Client: The target is the FlgN protein from Desulfitobacterium: MPEIKQLNENLQQQAALYQELKQYAQKKQQALLRNDLQEIEATTIREEQLLLEATRLEKERLLWTERAARYLGKAPETITLKELAERFPELTDVRAELENVVMNLKEVNELNNQLLKQAMKVTNLTVSIMTAQPNGSTYNRPGEKENESKTVRFLDRSI

The starting minibinder is: SGRELAERVLRRQGRRVDSDDDDAVIAAAEDAVDEAIAAIESFDIDDPDAERSTARFLRATPVV

Here is the predicted structure of the unmutated complex.
């Protein structure tokens, strides 16, 4: 059935695209941990580019699914990928791959969203903690190292 | 800054940022993030309404 071959190829492309999304989500996670706003934005832009492609692939998947459902005498809105893989075993491997990559992507994105909420709040808490924190670090005067701890160093120096 | 990050979240959701109250903007952004978490948790590739479920999941993925 040629619709199933097209569906299999579409799902392989979606699995590869979700894997690429996961790689950018992992980069965004590191940027969130460093509070690196420019890198958070850069990785989010890359994710958006991939999501445009994902939207196209999903529309194509719907078309192939509708044709397969009609062949089976089923309404397209009732058929699942699991049912299609049970009827057409050639979909079994790609369904398993897709389940796994989606599970991994969900885990990374859930953590990233929790880190994002934390980053939005922790900036205010960090200022409070910094005002109570002792800091005796010194810089080589030809060295320009003081900019990385400017806020904390300024508060300590004011005392 | 927390507010700047919150503004980016809201703008990606297509929402306007009209308040001078940083806490209100951050709270609104936190609500948007909670919606994204719920969309991610509810996604199921075997959902019979897979087109809607997939679309909701994909829109939730790049919050920020």
């Amino acid at each position: 059935m040629p619709e199933i071959k097209q569906l299999n190829e579409n799902l392989q492309q979606q699995a590869a695209l979700y894997q690429e999304l996961k790689q950018y989500a992992q980069k965004k996670q590191q940027a969130l941990l460093r509070n690196d706003l420019q890198e958070i934005e850069a990785t989010t832009i890359r994710e958006e580019q991939l999501l445009l492609e994902a939207t196209r692939l999903e529309k194509e998947r719907l078309l192939w699914t509708e044709r397969a459902a009609r062949y089976l005498g089923k309404a397209p809105e009732t058929i699942t990928l699991k049912e299609l893989a049970e009827r057409f075993p050639e979909l079994t491997d790609v369904r398993a791959e897709l389940e796994n990559v989606v599970m991994n992507l969900k885990e990374v994105n859930e953590l990233n969203n929790q880190l994002l909420k934390q980053a939005m709040k922790v900036t205010n808490l960090t200022v409070s903690i910094m005002t109570a924190q002792p800091n005796g670090s010194t810089y080589n005067r030809p060295g320009e190292k003081e900019n990385e701890s400017k806020t904390v160093r300024f508060l300590d120096r004011s005392i | 800054s927390g507010r700047e990050l919150a503004e980016r979240v809201l703008r990606r959701q297509g929402r306007r940022v009209d308040s001078d109250d940083d806490d209100a903007v951050i709270a609104a952004a936190e609500d948007a993030v909670d919606e994204a978490i719920a969309a991610i948790e509810s996604f199921d590739i075997d959902d019979p309404d897979a087109e809607r479920s997939t679309a909701r999941f994909l829109r939730a993925t790049p919050v920020v």

Consultant: All structures and effects of edits here are inferred from computed predictions, not measured.

Client: Binder Asp23 has no steady contact, and Ala50 grazes target Glu58 and Arg61. How does changing aspartate 23 to leucine and alanine 50 to arginine alter recognition?

Consultant: Predicted recognition worsens. The binder sits differently, with Leu23 against target Ala119 and Met120, and Arg50 hydrogen-bonding to the backbone of Pro76, Glu77 and Ile79. Either edit might favor this poorer arrangement.

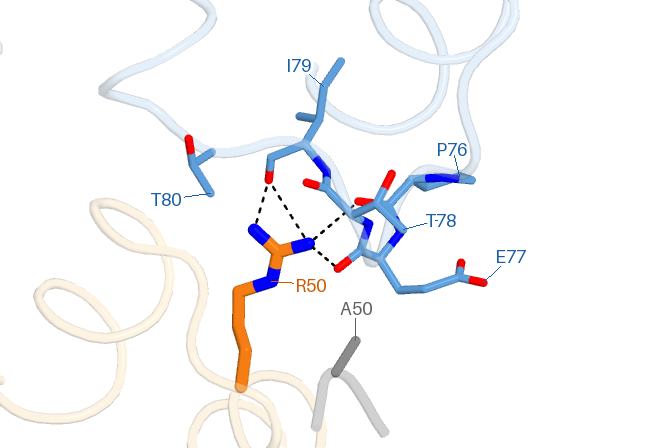
Alanine 50 to arginine near target Pro76 to Thr80, old binder overlaid on the new pose (old side chain gray, new orange, target blue). In every panel, a dashed line is a polar contact in that particular model; the text counts only contacts that most of the models share.

Client: Binder Ile37 touches target Asn113, and Glu41 lies near Glu110. Do isoleucine 37 to glutamine and glutamate 41 to arginine make a better or worse binder?

Consultant: A better binder, by prediction, so this becomes the parent for further edits. Gln37 rests against target Glu110, and Arg41 forms a salt bridge with it. Turning repulsion into attraction probably helps, though neither edit is tested alone.

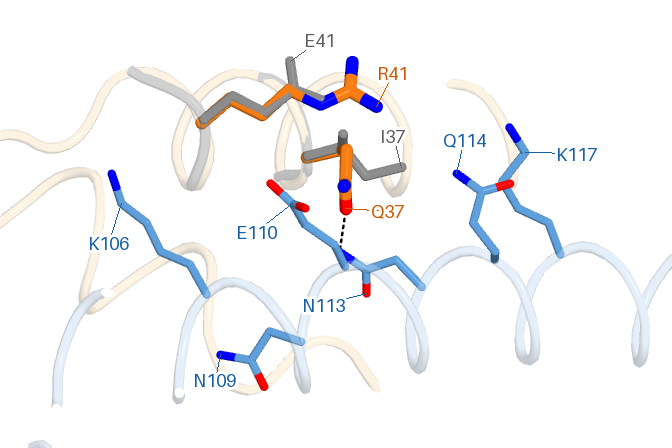
Isoleucine 37 to glutamine and glutamate 41 to arginine, near target Glu110 and Asn113.

Client: Binder Asp34 pairs with target Lys117, and Glu51 touches Leu62. Is aspartate 34 to glutamate with glutamate 51 to lysine an improvement or a regression?

Consultant: Neither; predicted binding is on par, and the parent stays. Both contacts survive, suggesting the salt bridge tolerates a longer acid.

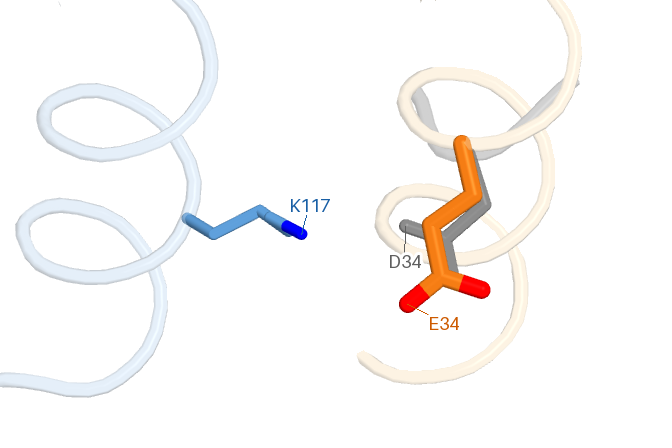
Aspartate 34 to glutamate, beside target Lys117.

Client: Evaluate glutamate 4 to glutamine with aspartate 46 to glutamine. Binder Glu4 touches target Leu37; Asp46 bonds to Lys82's backbone and pairs with Arg95.

Consultant: A far worse binder is predicted. Gln4 loses steady contact, while Gln46 hydrogen-bonds to target Glu99 instead. A neutral amide cannot keep the salt bridge, which may be the main cost.

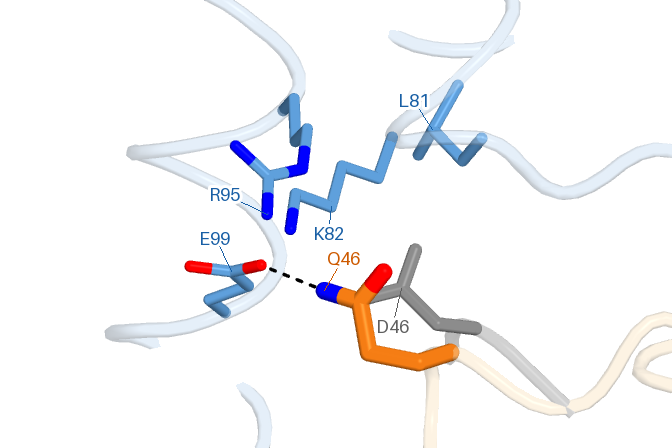
Aspartate 46 to glutamine, near target Lys82, Arg95 and Glu99.

Client: Binder Gly2 skims target Met120, while Phe43 lies against Val102 and Lys106. How do glycine 2 to serine and phenylalanine 43 to isoleucine affect recognition?

Consultant: Modelled recognition worsens. Ser2 bonds to target Met120's backbone, but Ile43 loses Val102, perhaps lacking the ring's reach.

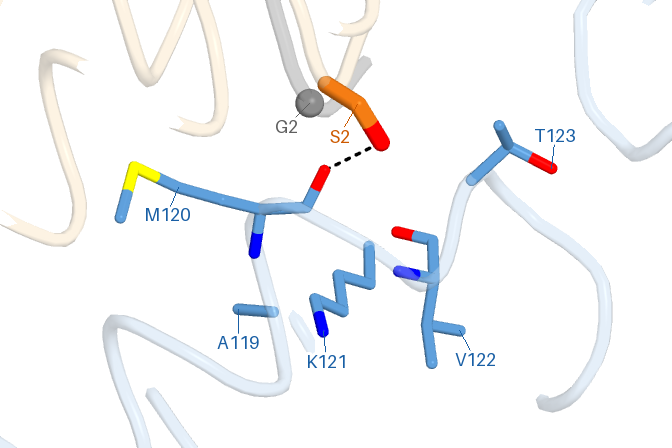
Glycine 2 to serine, beside target Ala119 to Thr123.

Client: Binder Arg41 and Asp46 pair with target Glu110 and Arg95. Do arginine 41 to histidine and aspartate 46 to glutamine help or hurt?

Consultant: They hurt predicted binding greatly. His41 has a backbone hydrogen bond with target Lys106, and Gln46 bonds to Lys82, Arg95 and Glu99. These apparently cannot replace two salt bridges.

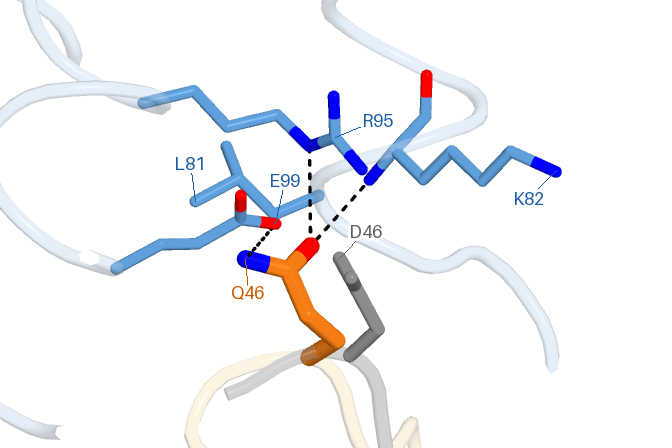
Aspartate 46 to glutamine, among target Leu81, Lys82, Arg95 and Glu99.

Client: Binder Arg12 touches target Thr44 and pairs with Glu48. Is arginine 12 to tyrosine, with aspartate 46 to methionine at the Arg95 bridge, an improvement or a regression?

Consultant: A large predicted regression. No reliable placement emerges, so the new contacts are unknown; removing two charged anchors is a plausible cause.

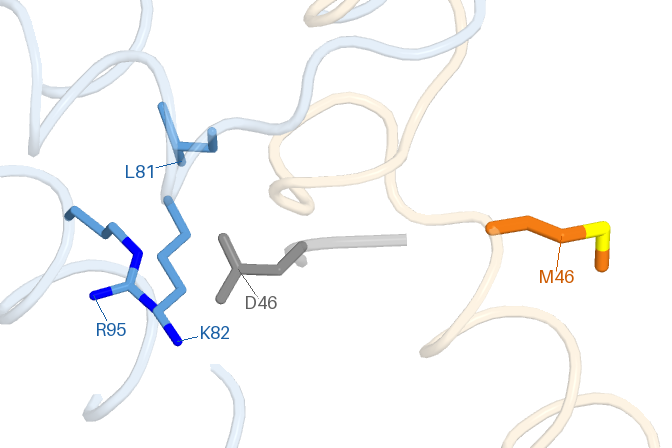
Aspartate 46 to methionine, overlaid on the parent's pose near target Lys82 and Arg95.

Client: Evaluate alanine 29 to glycine with phenylalanine 43 to valine. Binder Ala29 touches target Met120, and Phe43 spans Val102 and Lys106.

Consultant: A worse binder, as modelled. Gly29 hardly reaches target Met120, and Val43 keeps Lys106 but loses Val102. Both edits probably thin the hydrophobic packing.

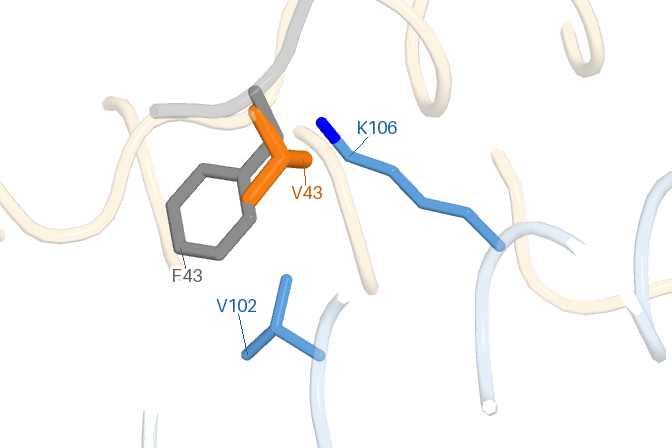
Phenylalanine 43 to valine, beside target Val102 and Lys106.

Client: Binder Ser1 brushes target Leu37 and Thr123. How does serine 1 to histidine, with phenylalanine 43 to leucine at the Val102 contact, alter recognition?

Consultant: Recognition is expected to worsen. His1 hydrogen-bonds to target Asn35, but Leu43 also misses Val102, suggesting hydrophobicity alone is insufficient there.

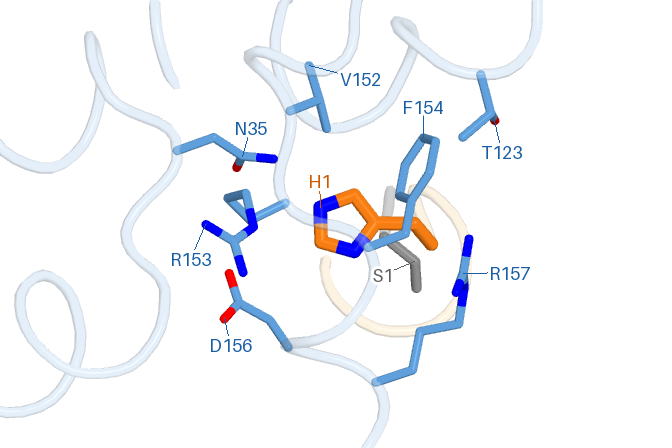
Serine 1 to histidine, near target Asn35 and Thr123.

Client: Binder Ile26 touches target Met120; Val33 nestles among Asn113, Leu116 and Lys117. Do isoleucine 26 to valine and valine 33 to isoleucine make a better or worse binder?

Consultant: Neither; predicted binding stays comparable. Val26 draws back from target Met120 as Ile33 reaches it, possibly an even trade. The parent stays.

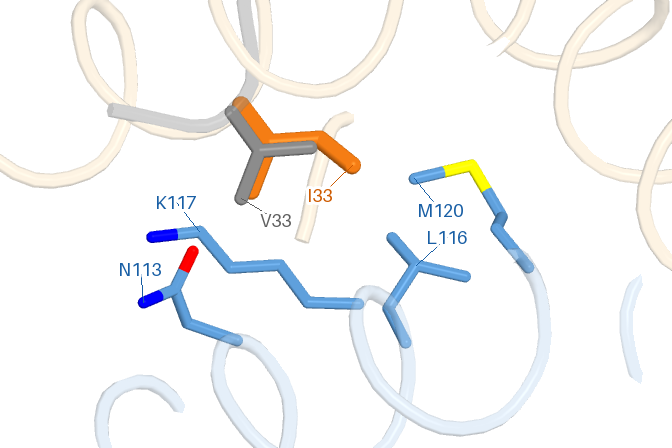
Valine 33 to isoleucine, among target Asn113, Leu116, Lys117 and Met120.

Client: Is valine 33 to alanine at that same patch, with arginine 41 to proline at the bridge to target Glu110, an improvement or a regression?

Consultant: A steep computed regression. Ala33 scarcely meets target Asn113 and Leu116, and Pro41 has no steady contact. Proline may also distort the binder's second helix, since the following loop loses contacts.

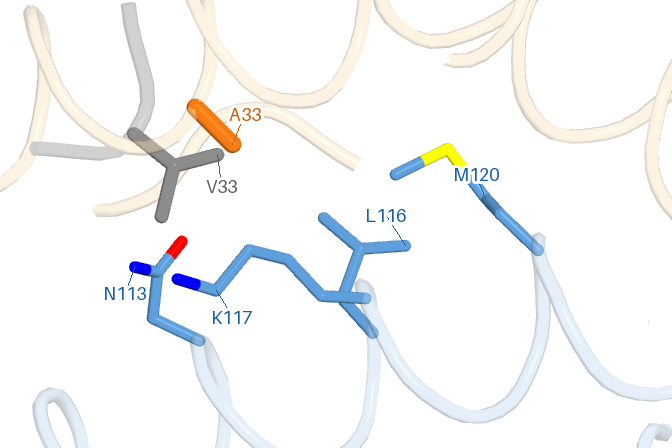
Valine 33 to alanine, facing target Asn113, Leu116 and Lys117.

Client: Evaluate arginine 8 to isoleucine with alanine 29 to isoleucine. Binder Arg8 pairs with target Glu41, and Ala29 touches Met120.

Consultant: Equivalent in prediction, so neither is kept. Ile8 lies against target Leu37 and Glu41, and Ile29 retains Met120. Binder Arg11 takes over the salt bridge, perhaps compensating.

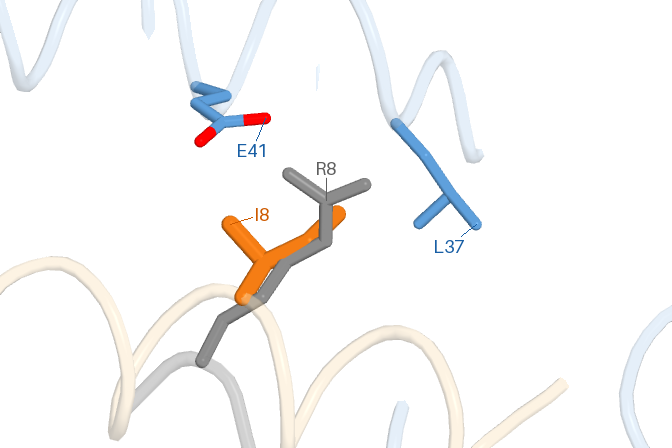
Arginine 8 to isoleucine, beside target Leu37 and Glu41.

Client: Binder Asp47 has no steady partner, and Thr61 only grazes target residues including Leu51 and Asn109. How do aspartate 47 to serine and threonine 61 to leucine alter recognition?

Consultant: Predicted recognition improves, making this variant the parent. Ser47 brushes target Thr80, while Leu61, on the third helix, settles against Leu105. That hydrophobic contact may explain the gain, but the edits' effects cannot be separated.

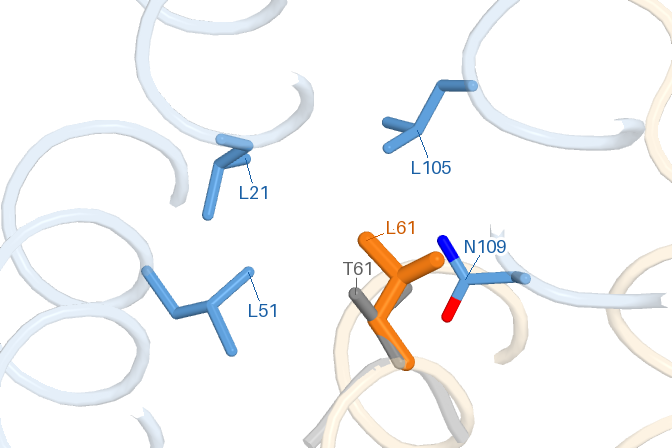
Threonine 61 to leucine, among target Leu21, Leu51, Leu105 and Asn109.

Client: Binder Arg12 pairs with target Glu48, and Phe57 rests on Tyr18 and Leu105. Do arginine 12 to serine and phenylalanine 57 to lysine give a better or worse binder?

Consultant: A worse one, by prediction. Neither new residue holds a contact, and the binder shifts, probably because both a salt bridge and aromatic packing disappear.

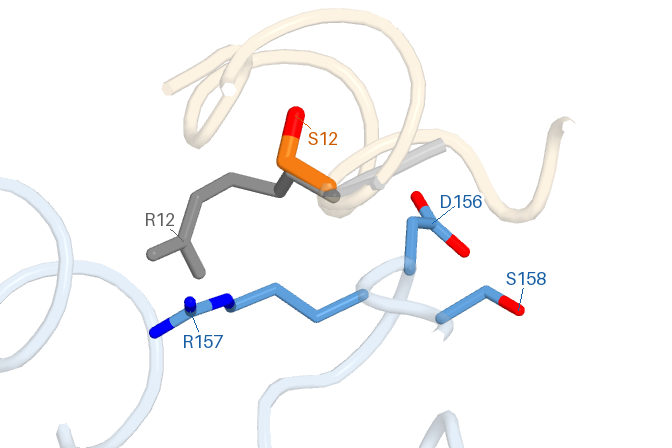
Arginine 12 to serine, old binder overlaid on the new pose, with target Asp156, Arg157 and Ser158.

Client: Binder Asp22 lacks steady contacts; Val33 meets target Asn113, Leu116 and Lys117. Is aspartate 22 to glutamate with valine 33 to isoleucine an improvement or a regression?

Consultant: Neither; it is modelled on par, and the parent stays. Glu22 remains unengaged, and Ile33 again adds target Met120, apparently fitting without benefit.

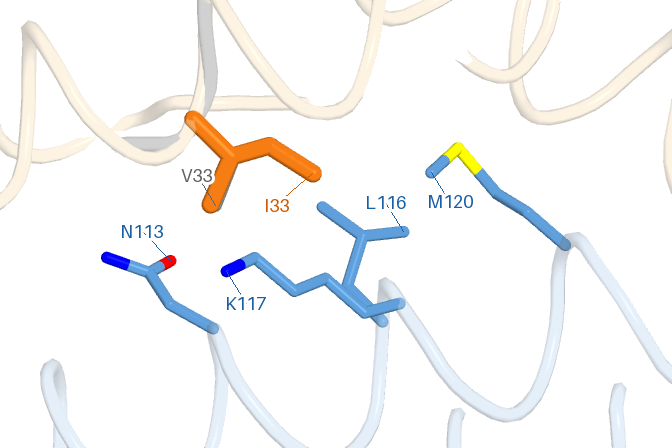
Valine 33 to isoleucine, near target Leu116, Lys117 and Met120.

Client: Evaluate valine 33 to asparagine, at that same patch, with isoleucine 45 to tyrosine. Binder Ile45 touches target Leu98, Glu99 and Val102.

Consultant: A far worse binder is expected. Asn33 trades its packing for a hydrogen bond to target Asn113. Tyr45 bonds to target Gln14 and Tyr18 and touches Arg61 and Leu98, but leaves Val102. The polar bonds seem poor compensation for lost nonpolar fit.

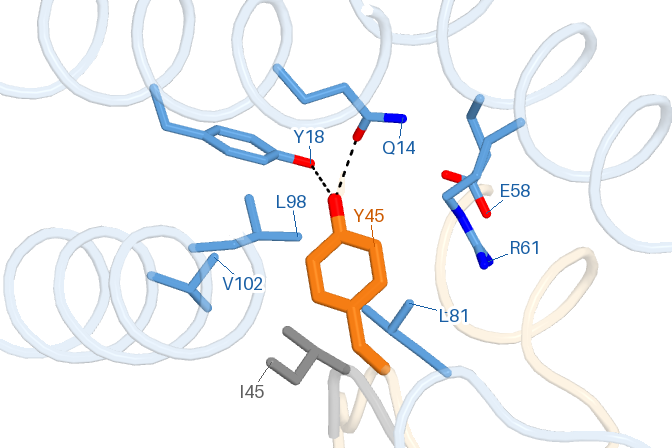
Isoleucine 45 to tyrosine, among target Gln14, Tyr18, Arg61, Leu98 and Val102.

Client: Binder Gly2 skims target Met120, and Thr54 hydrogen-bonds to Glu58. How do glycine 2 to valine and threonine 54 to histidine alter recognition?

Consultant: Computed recognition worsens. Val2 touches target Met120 and Asp156, while His54 moves its hydrogen bond to Tyr18. Added bulk may unsettle other packing, as binder Ala6 and Ile40 each lose a contact.

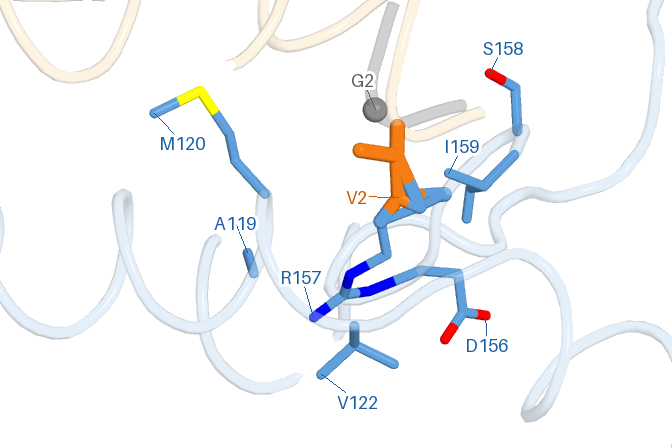
Glycine 2 to valine, near target Met120 and Asp156.

Client: Binder Val33 meets target Asn113, Leu116 and Lys117, and Leu61 meets Leu105. Do valine 33 to glutamate and leucine 61 to histidine make a better or worse binder?

Consultant: A much worse binder, as predicted. Glu33 loses target Asn113, and His61 leaves Leu105 for Leu21 and Leu51. Burying polar groups against leucines is probably costly.

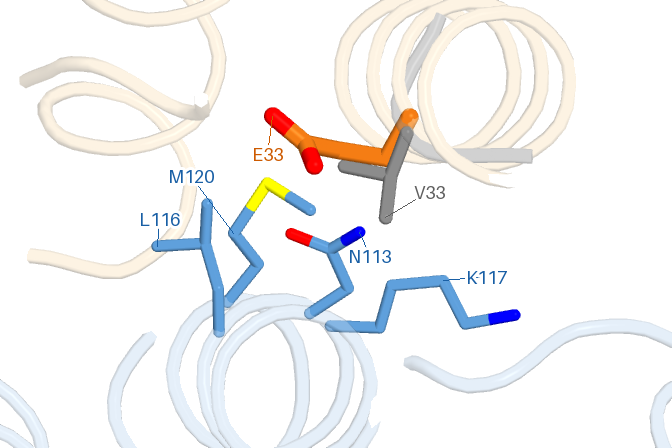
Valine 33 to glutamate, facing target Asn113, Leu116 and Lys117.

Client: Binder Glu4 touches target Leu37, and Phe43 spans Val102 and Lys106. Is glutamate 4 to isoleucine with phenylalanine 43 to tyrosine an improvement or a regression?

Consultant: Neither; predicted binding is on par, and the parent stays. Ile4 only grazes target Leu37. Tyr43 keeps Val102 and the backbone bond with Lys106, supporting the idea that a ring matters here.

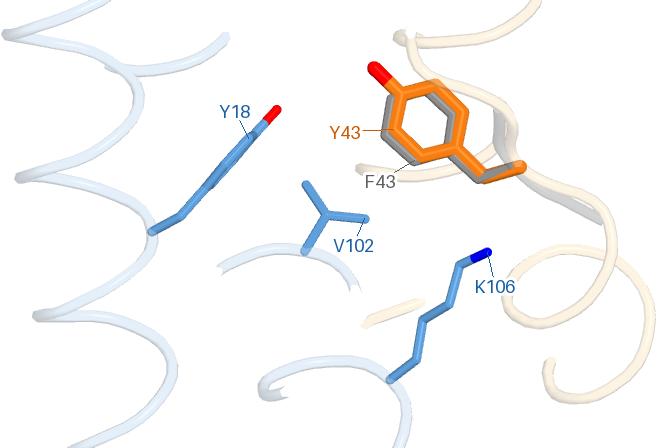
Phenylalanine 43 to tyrosine, beside target Tyr18, Val102 and Lys106.

Client: Which design is best overall?

Consultant: The one carrying Gln37, Arg41, Ser47 and Leu61, predicted to bind far better than the start: SGRELAERVLRRQGRRVDSDDDDAVIAAAEDAVDEAQAAIRSFDIDSPDAERSTARFLRALPVV

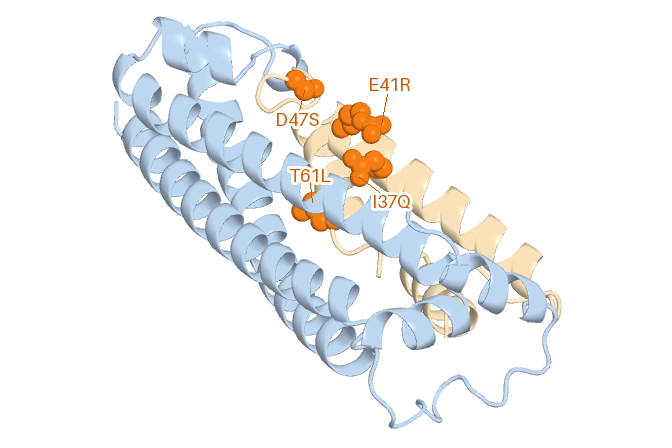
The whole final complex, target pale blue and binder pale orange, with side chains changed from the start as orange spheres.

Client: What does this target want from a binder?

Consultant: The predictions favor hydrophobic packing supported by complementary charges, though paired edits leave each position's role an inference. For packing, they favor valine or isoleucine at binder position 33 against target Leu116, an aromatic ring at 43 and isoleucine at 45 against Val102, and phenylalanine at 57 and leucine at 61 against Leu105.

For charge, they favor binder Asp46 facing target Arg95, binder Arg12 facing target Glu48, and binder Arg41, accompanied by Gln37, facing target Glu110. Every variant replacing Asp46 fares far worse.

They disfavor tiny or polar residues at binder position 33, aliphatic ones at 43, proline at 41, and giving up salt bridges or nonpolar contacts merely to add hydrogen bonds.